Substitutions in a minibinder against the LeuA allosteric domain

The binder covered a patch of helices, loops and strand on the allosteric (dimerisation) domain of a bacterial LeuA-type 2-isopropylmalate synthase protein. Leucine and isoleucine side chains made up the hydrophobic middle of this surface, bordered by a pair of arginines and by a loop with exposed backbone.

Target sequence: MPERPVIVHVQESLEGGDVRVTVTLSWEDEEFSGQAVGGTGDSTLPRLVGEATLHAIEKVAHDAITLDLSAVATQELGDVRIALAQVDITNLSERFVGSAVIRDDDPSLATVRAVLDALNRRISLLDS

Starting binder, 64 residues: SEEEELDRLIKEAHAAAMKVMGEFGRLSDGGLLSEEEDQAYREEFKRKHKRFLEVKAARKALQQ

Backbone model:
């Protein structure tokens, strides 16, 4: 069966006016990290988390694919919250949507999972 | 030059890998692949992607 990346950690830090997010994924016993930085103004943490995740995935692919985060959202469905991510593979002109349930009041982790959900079938091609 | 040849091979290998990924994605998302066809695409992508990585590594080594 195709393997999927394992989420090692999501790190979020504030440095003055900037929010810094690092997402680390494990793929075939190697770690790949991606980062995103934004101000505290109109930038949202979910968008930075999603962008950092995409940068980590680009590293897994050794920059063979170019990814863009076209949207992130949180939705409520009854008493469940869901993270949503819309991702483009720009060098293939393909768009996907992924989702994950927000658990333990951790929307950042759910956003990482939503991005991976959107790309999982394509990431599975990177299996050795 | 050797640099120019490697740059050409990188572009060629990259395009070949991306063609396979795109074709796989469209057919797989549509449910149009048998189990055997799915495996064949995965194996073909591995070959193309490996070639891409090999040529990139050779180019990097030349610059050092």

On the binder's first helix, Met18, Met21 and Phe24 lay across the hydrophobic middle, while Ser28 and Asp29 met the arginines. The second helix ran past target Leu125 and Leu126 to the loop at target His62 to Ile65. All structures and binding effects here were computed, so they are plausible estimates rather than measurements.

1. Scoring of M21Y + G25E + K46Y placed its predicted binding below that of the starting design, which remained the working design. Binder Met21 had rested on target Ile65, Leu92 and Leu125, Gly25 had grazed Arg122, and Lys46 had met Ser128. The mutant gave no reliable pose. A rigid tyrosine may have fitted poorly in place of the flexible methionine, but no substitution was tested alone.

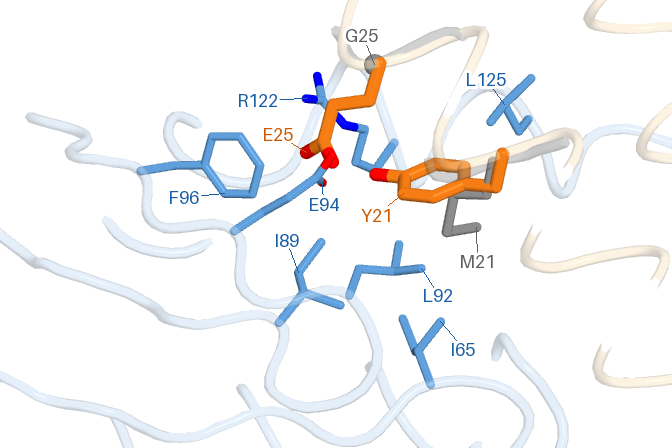
M21Y and G25E overlaid on the earlier pose, with old side chains gray, new ones orange, and target residues, including Ile65, Leu92, Arg122 and Leu125, blue. The close-ups each come from a single predicted structure, whose polar contacts are dashed; a bond that most other predictions lack is treated as absent in the text.

2. The complex bearing F24W + G25S was predicted to be far tighter, and this mutant became the working design. Binder Trp24 kept the phenylalanine's contacts with target Arg121 and Leu125 and added Arg122, while Ser25 reached target Phe96. The broad indole plausibly suited the arginines, which often lie against aromatic rings, although either substitution could have supplied the gain.

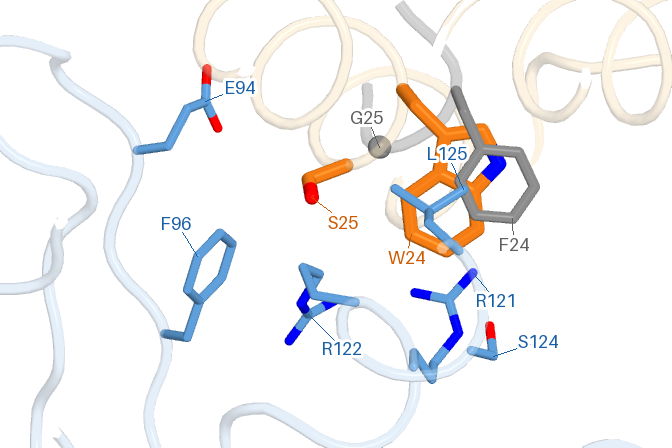
F24W and G25S beside target Phe96, Arg121, Arg122 and Leu125.

3. With G22Y + F45G + K56Q, the binder was expected to hold the target far less firmly. Binder Gly22 had sat near target Ile89, Leu92 and Glu94, Phe45 had covered Ile65, Leu125 and Leu126, and Lys56 had bonded to the His62 backbone and Asp63. The mutant could not be placed confidently. Crowding, lost hydrophobic packing and a lost salt bridge were all possible causes.

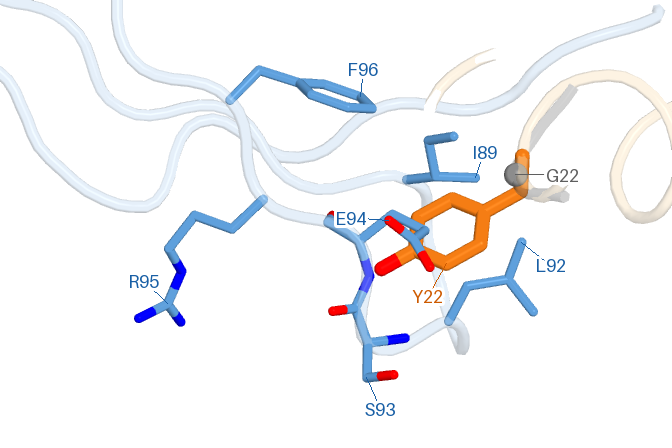
G22Y overlaid on the earlier pose near target Ile89, Leu92 and Glu94.

4. F52N ranked far below the working design in predicted binding. Binder Phe52, on the second helix, had lain against target Asp63 and Ala64, and this substitution alone left no dependable pose. A small polar amide probably could not replace the ring's packing against the loop.

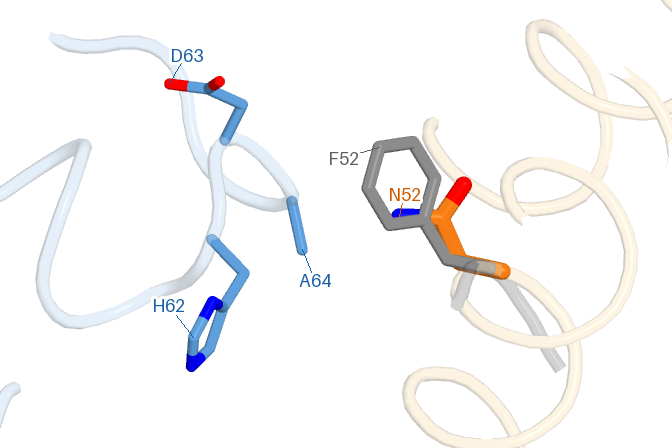
F52N overlaid on the earlier pose beside target His62, Asp63 and Ala64.

5. The modelled complex with R26L + H49F + F52V was likely far looser. Binder Arg26 had only brushed target Glu94, but His49 had hydrogen-bonded to the backbone of target Ala61. Phenylalanine could not make that bond, and valine offered the loop less surface than Phe52 had. No clear pose emerged, consistent with a need for the ring at 52, though the effects were not separated.

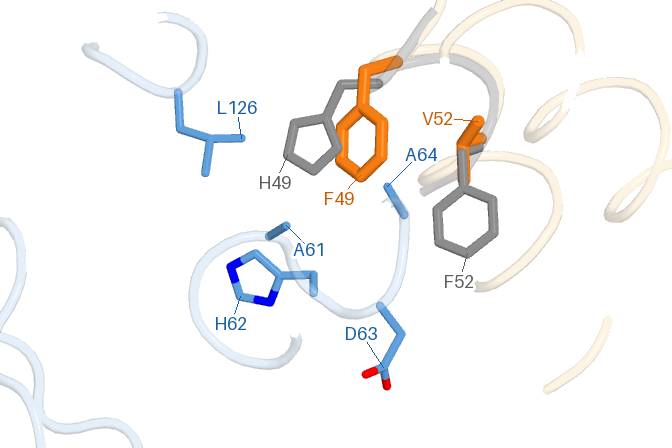
H49F and F52V overlaid on the earlier pose near target Ala61, Asp63, Ala64 and Leu126.

6. With G22N + R42L, the predicted hold on the target was far weaker. Binder Arg42 had hydrogen-bonded to the side chain and backbone of target Ser124, which leucine could not do. Asparagine added bulk where binder Gly22 had approached target Leu92. Without a trustworthy pose, either change remained suspect.

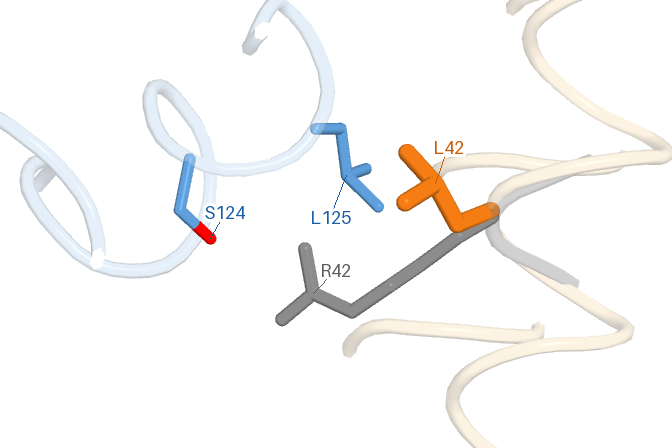
R42L overlaid on the earlier pose beside target Ser124 and Leu125.

7. Scoring of H14N put its predicted binding above the working design's, and it was carried forward. Binder Asn14, on the first helix, kept the histidine's packing and backbone hydrogen bond at target Ala64 but lost the bond to Thr66. Binder Met18 left target Thr66, Ile89 and Thr90, and both it and Met21 gained contact with Leu92. The benefit may have come from this resettling onto a hydrophobic side chain.

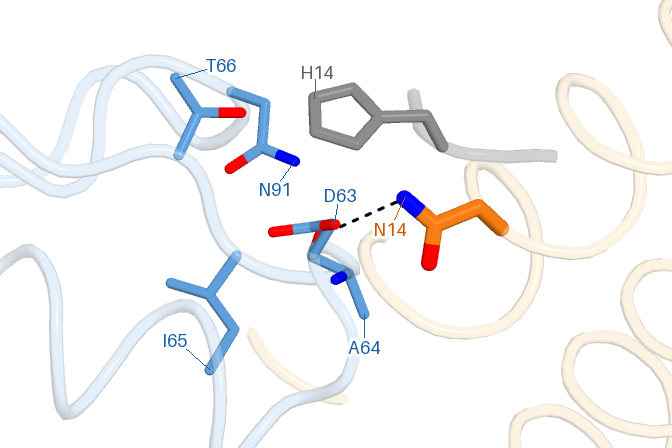
H14N beside target Ala64, Ile65 and Thr66.

8. The complex bearing G22I + F45H + L53H was computed to be far looser. Binder Phe45 had covered target Leu125 and Leu126, Leu53 had leaned on His62, and Gly22 had skimmed Leu92. The mutant's placement was uncertain. Polar histidines presumably packed less well, and isoleucine may have crowded the interface.

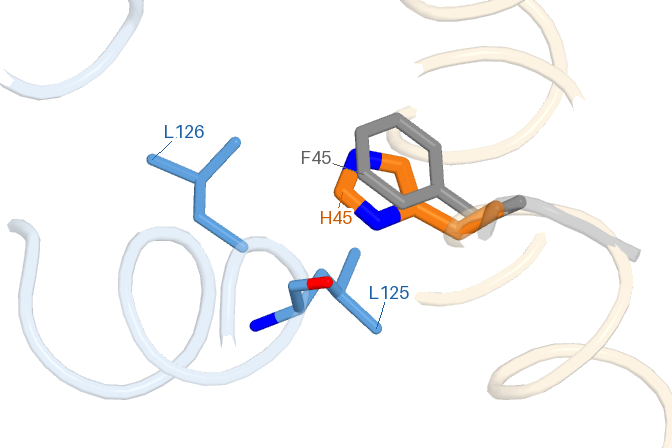
F45H overlaid on the earlier pose against target Leu125 and Leu126.

9. With S25G + G30A + H49Y, the binder was predicted to grip more firmly, and all three substitutions entered the working design. Binder His49 had by then touched only target Leu126. Tyr49 kept that contact, packed against Ala64, and hydrogen-bonded to His62 and the Ala61 backbone. Binder Lys56 gained a salt bridge to target Asp63, while binder positions 14, 25 and 42 lost hydrogen bonds, and Ala30 made no lasting contact. Tyrosine's ring and hydroxyl seemed the likeliest source of the gain, but H49Y was not isolated.

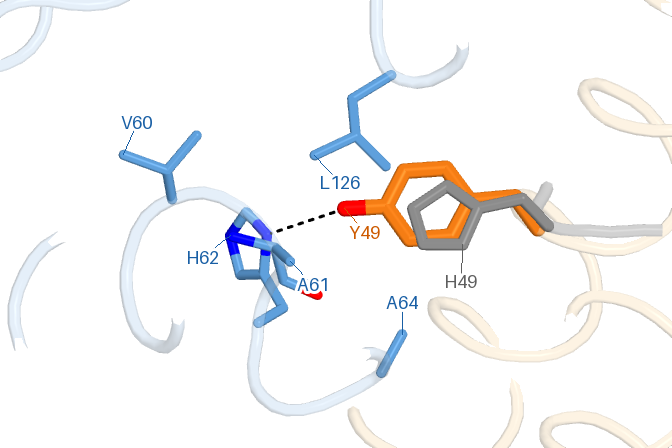
H49Y among target Ala61, His62, Ala64 and Leu126.

10. E3L + L27G scored about level with the working design in predicted binding and was not kept. Neither first-helix position engaged the target steadily, before or after.

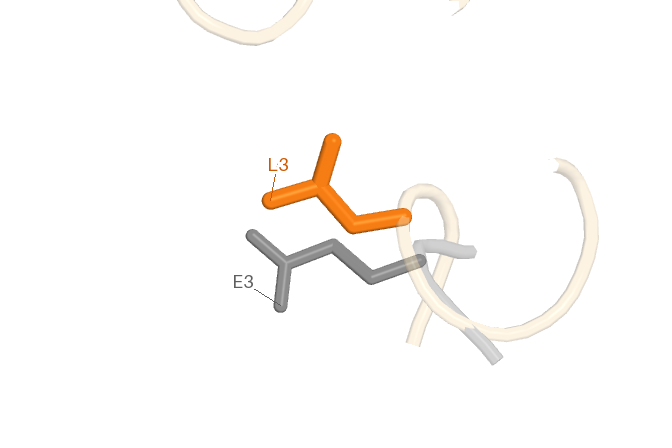
E3L, with no target residue near enough to draw.

11. The modelled complex with E43A + K50R was likely about as tight as before, and the working design stood. Both second-helix positions lacked stable target contacts, so removing one charge and conserving another apparently mattered little.

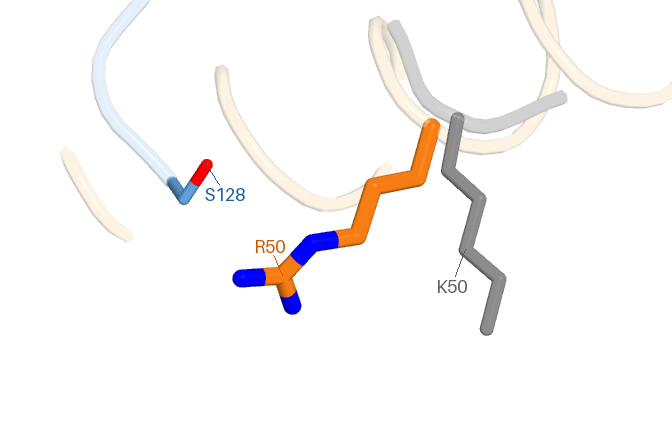
K50R near target Ser128.

12. With M18R + W24A, the binder was expected to hold on far less firmly. Binder Met18 had nestled against target Ile65, Asn91 and Leu92, and Trp24 against Arg121, Arg122 and Leu125. No convincing pose was found. Placing a charge on a largely hydrophobic patch and removing the indole could each have been costly.

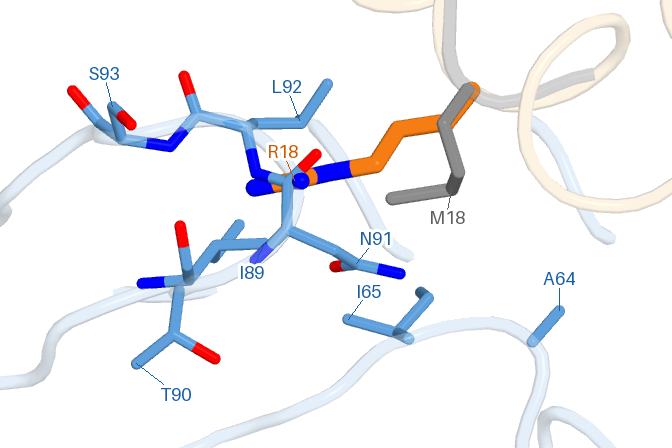
M18R overlaid on the earlier pose near target Ile65, Asn91 and Leu92.

13. Scoring placed N14Y + M18S + W24F far below the working design in predicted binding. Tyrosine added bulk where binder Asn14 had met target Ala64, serine was probably too short to reach target Ile65 and Leu92, and phenylalanine offered the arginines a smaller ring. The pose was unresolved, as was each substitution's share of the loss.

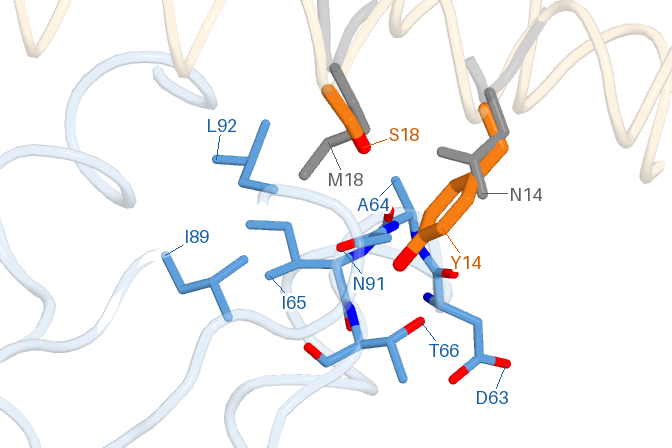
M18S and N14Y overlaid on the earlier pose near target Ala64, Ile65 and Leu92.

14. The complex bearing N14Q was predicted to be about equally tight, so binder Asn14 stayed. The longer Gln14 still touched target Ala64 and added hydrogen bonds to the backbone of Asp63 and Ala64. These brought no evident gain, perhaps because they merely replaced bonds to water.

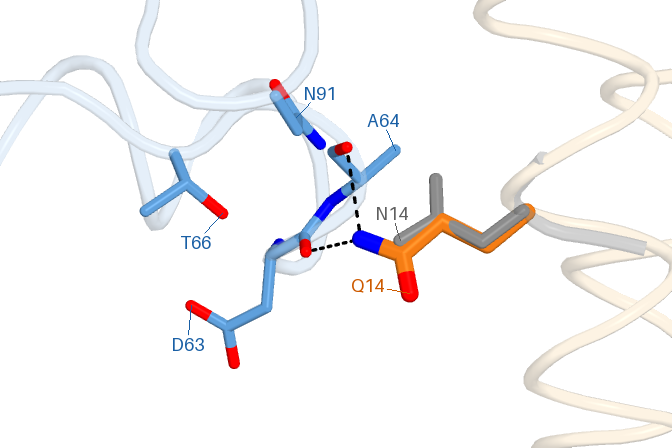
N14Q beside target Asp63 and Ala64.

15. With L27G + E35P, the modelled binder held the target about as firmly, and neither substitution was adopted. Neither position made regular contact with the target. Glycine and proline often destabilise helices, yet both appeared tolerated here.

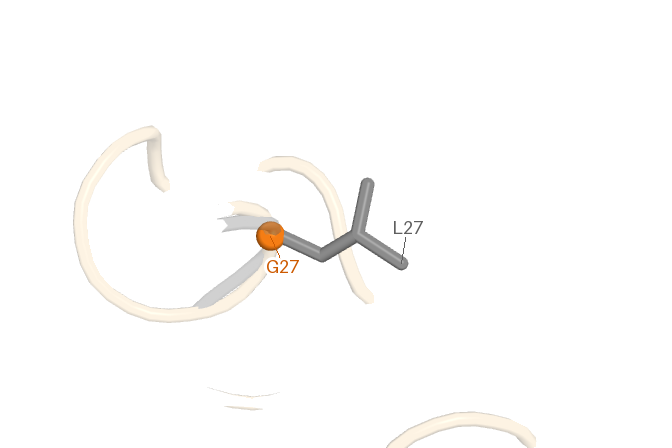
L27G, with no target residue in drawing range.

16. E3L alone ranked about level in predicted binding and was set aside. Near the start of the binder's first helix, neither glutamate nor leucine had a steady partner on the target.

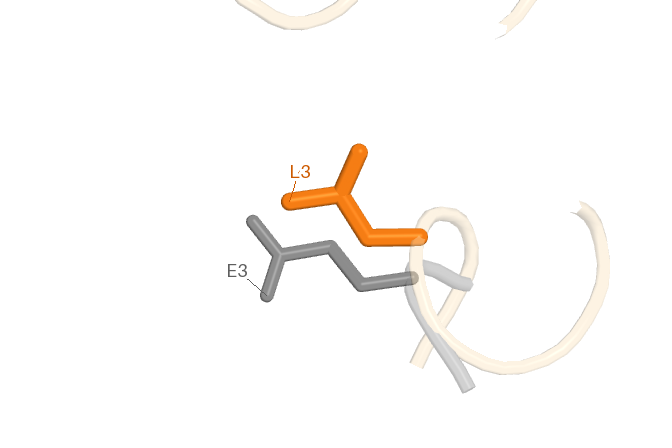
E3L, with no target residue close enough to show.

17. The computed complex with D7T was likely little different in strength, leaving the working design unchanged. This first-helix position lay outside the interface with either side chain.

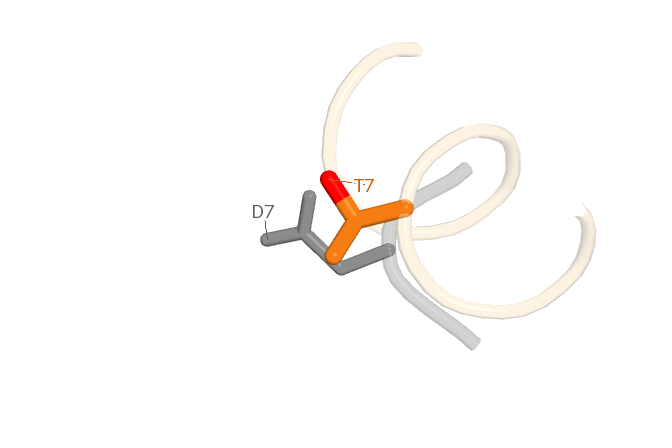
D7T, with no target residue nearby.

18. With E35P alone, the predicted hold was about as firm, and binder Glu35 was retained. Neither residue engaged the target. Proline may have been tolerated because it sat early in the second helix, where its missing backbone hydrogen matters least.

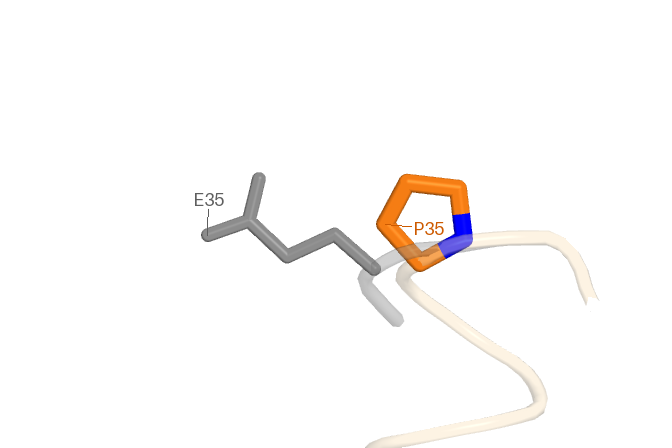
E35P, with no neighbouring target residue to show.

The best design overall was mutant 9, which carried H14N + F24W + G30A + H49Y relative to the start, position 25 having returned to glycine. Its interface was modelled with confidence, and its predicted binding was far better than the starting design's.

Final sequence: SEEEELDRLIKEANAAAMKVMGEWGRLSDAGLLSEEEDQAYREEFKRKYKRFLEVKAARKALQQ

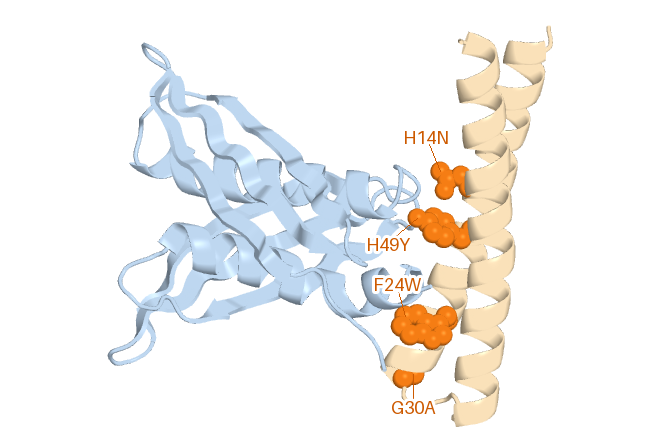
The whole final complex, with the target pale blue, the binder pale orange, and the side chains changed by H14N, F24W, G30A and H49Y as orange spheres.

The predictions favored a hydrophobic centre, with binder Met18 and Met21 on target Ile65 and Leu92, and binder Phe45 on target Leu125 and Leu126. At target Arg121 and Arg122 they favored a broad aromatic, Trp24, alongside the hydrogen-bonding Ser28 and acidic Asp29, neither of which was varied. Along target Ala61 to Ala64, the preferred binder had an amide at 14, tyrosine at 49 and phenylalanine at 52, supported by Leu53 and Lys56. Of these interface positions, only 14 and 52 were tested singly.

The predictions disfavored a small polar residue at binder position 52. Less certainly, since the substitutions came in groups, they argued against bulk in place of Gly22, polar or charged residues in the hydrophobic centre, and loss of Arg42. Substitutions outside the interface, at binder positions 3, 7, 27, 35, 43 and 50, made little predicted difference.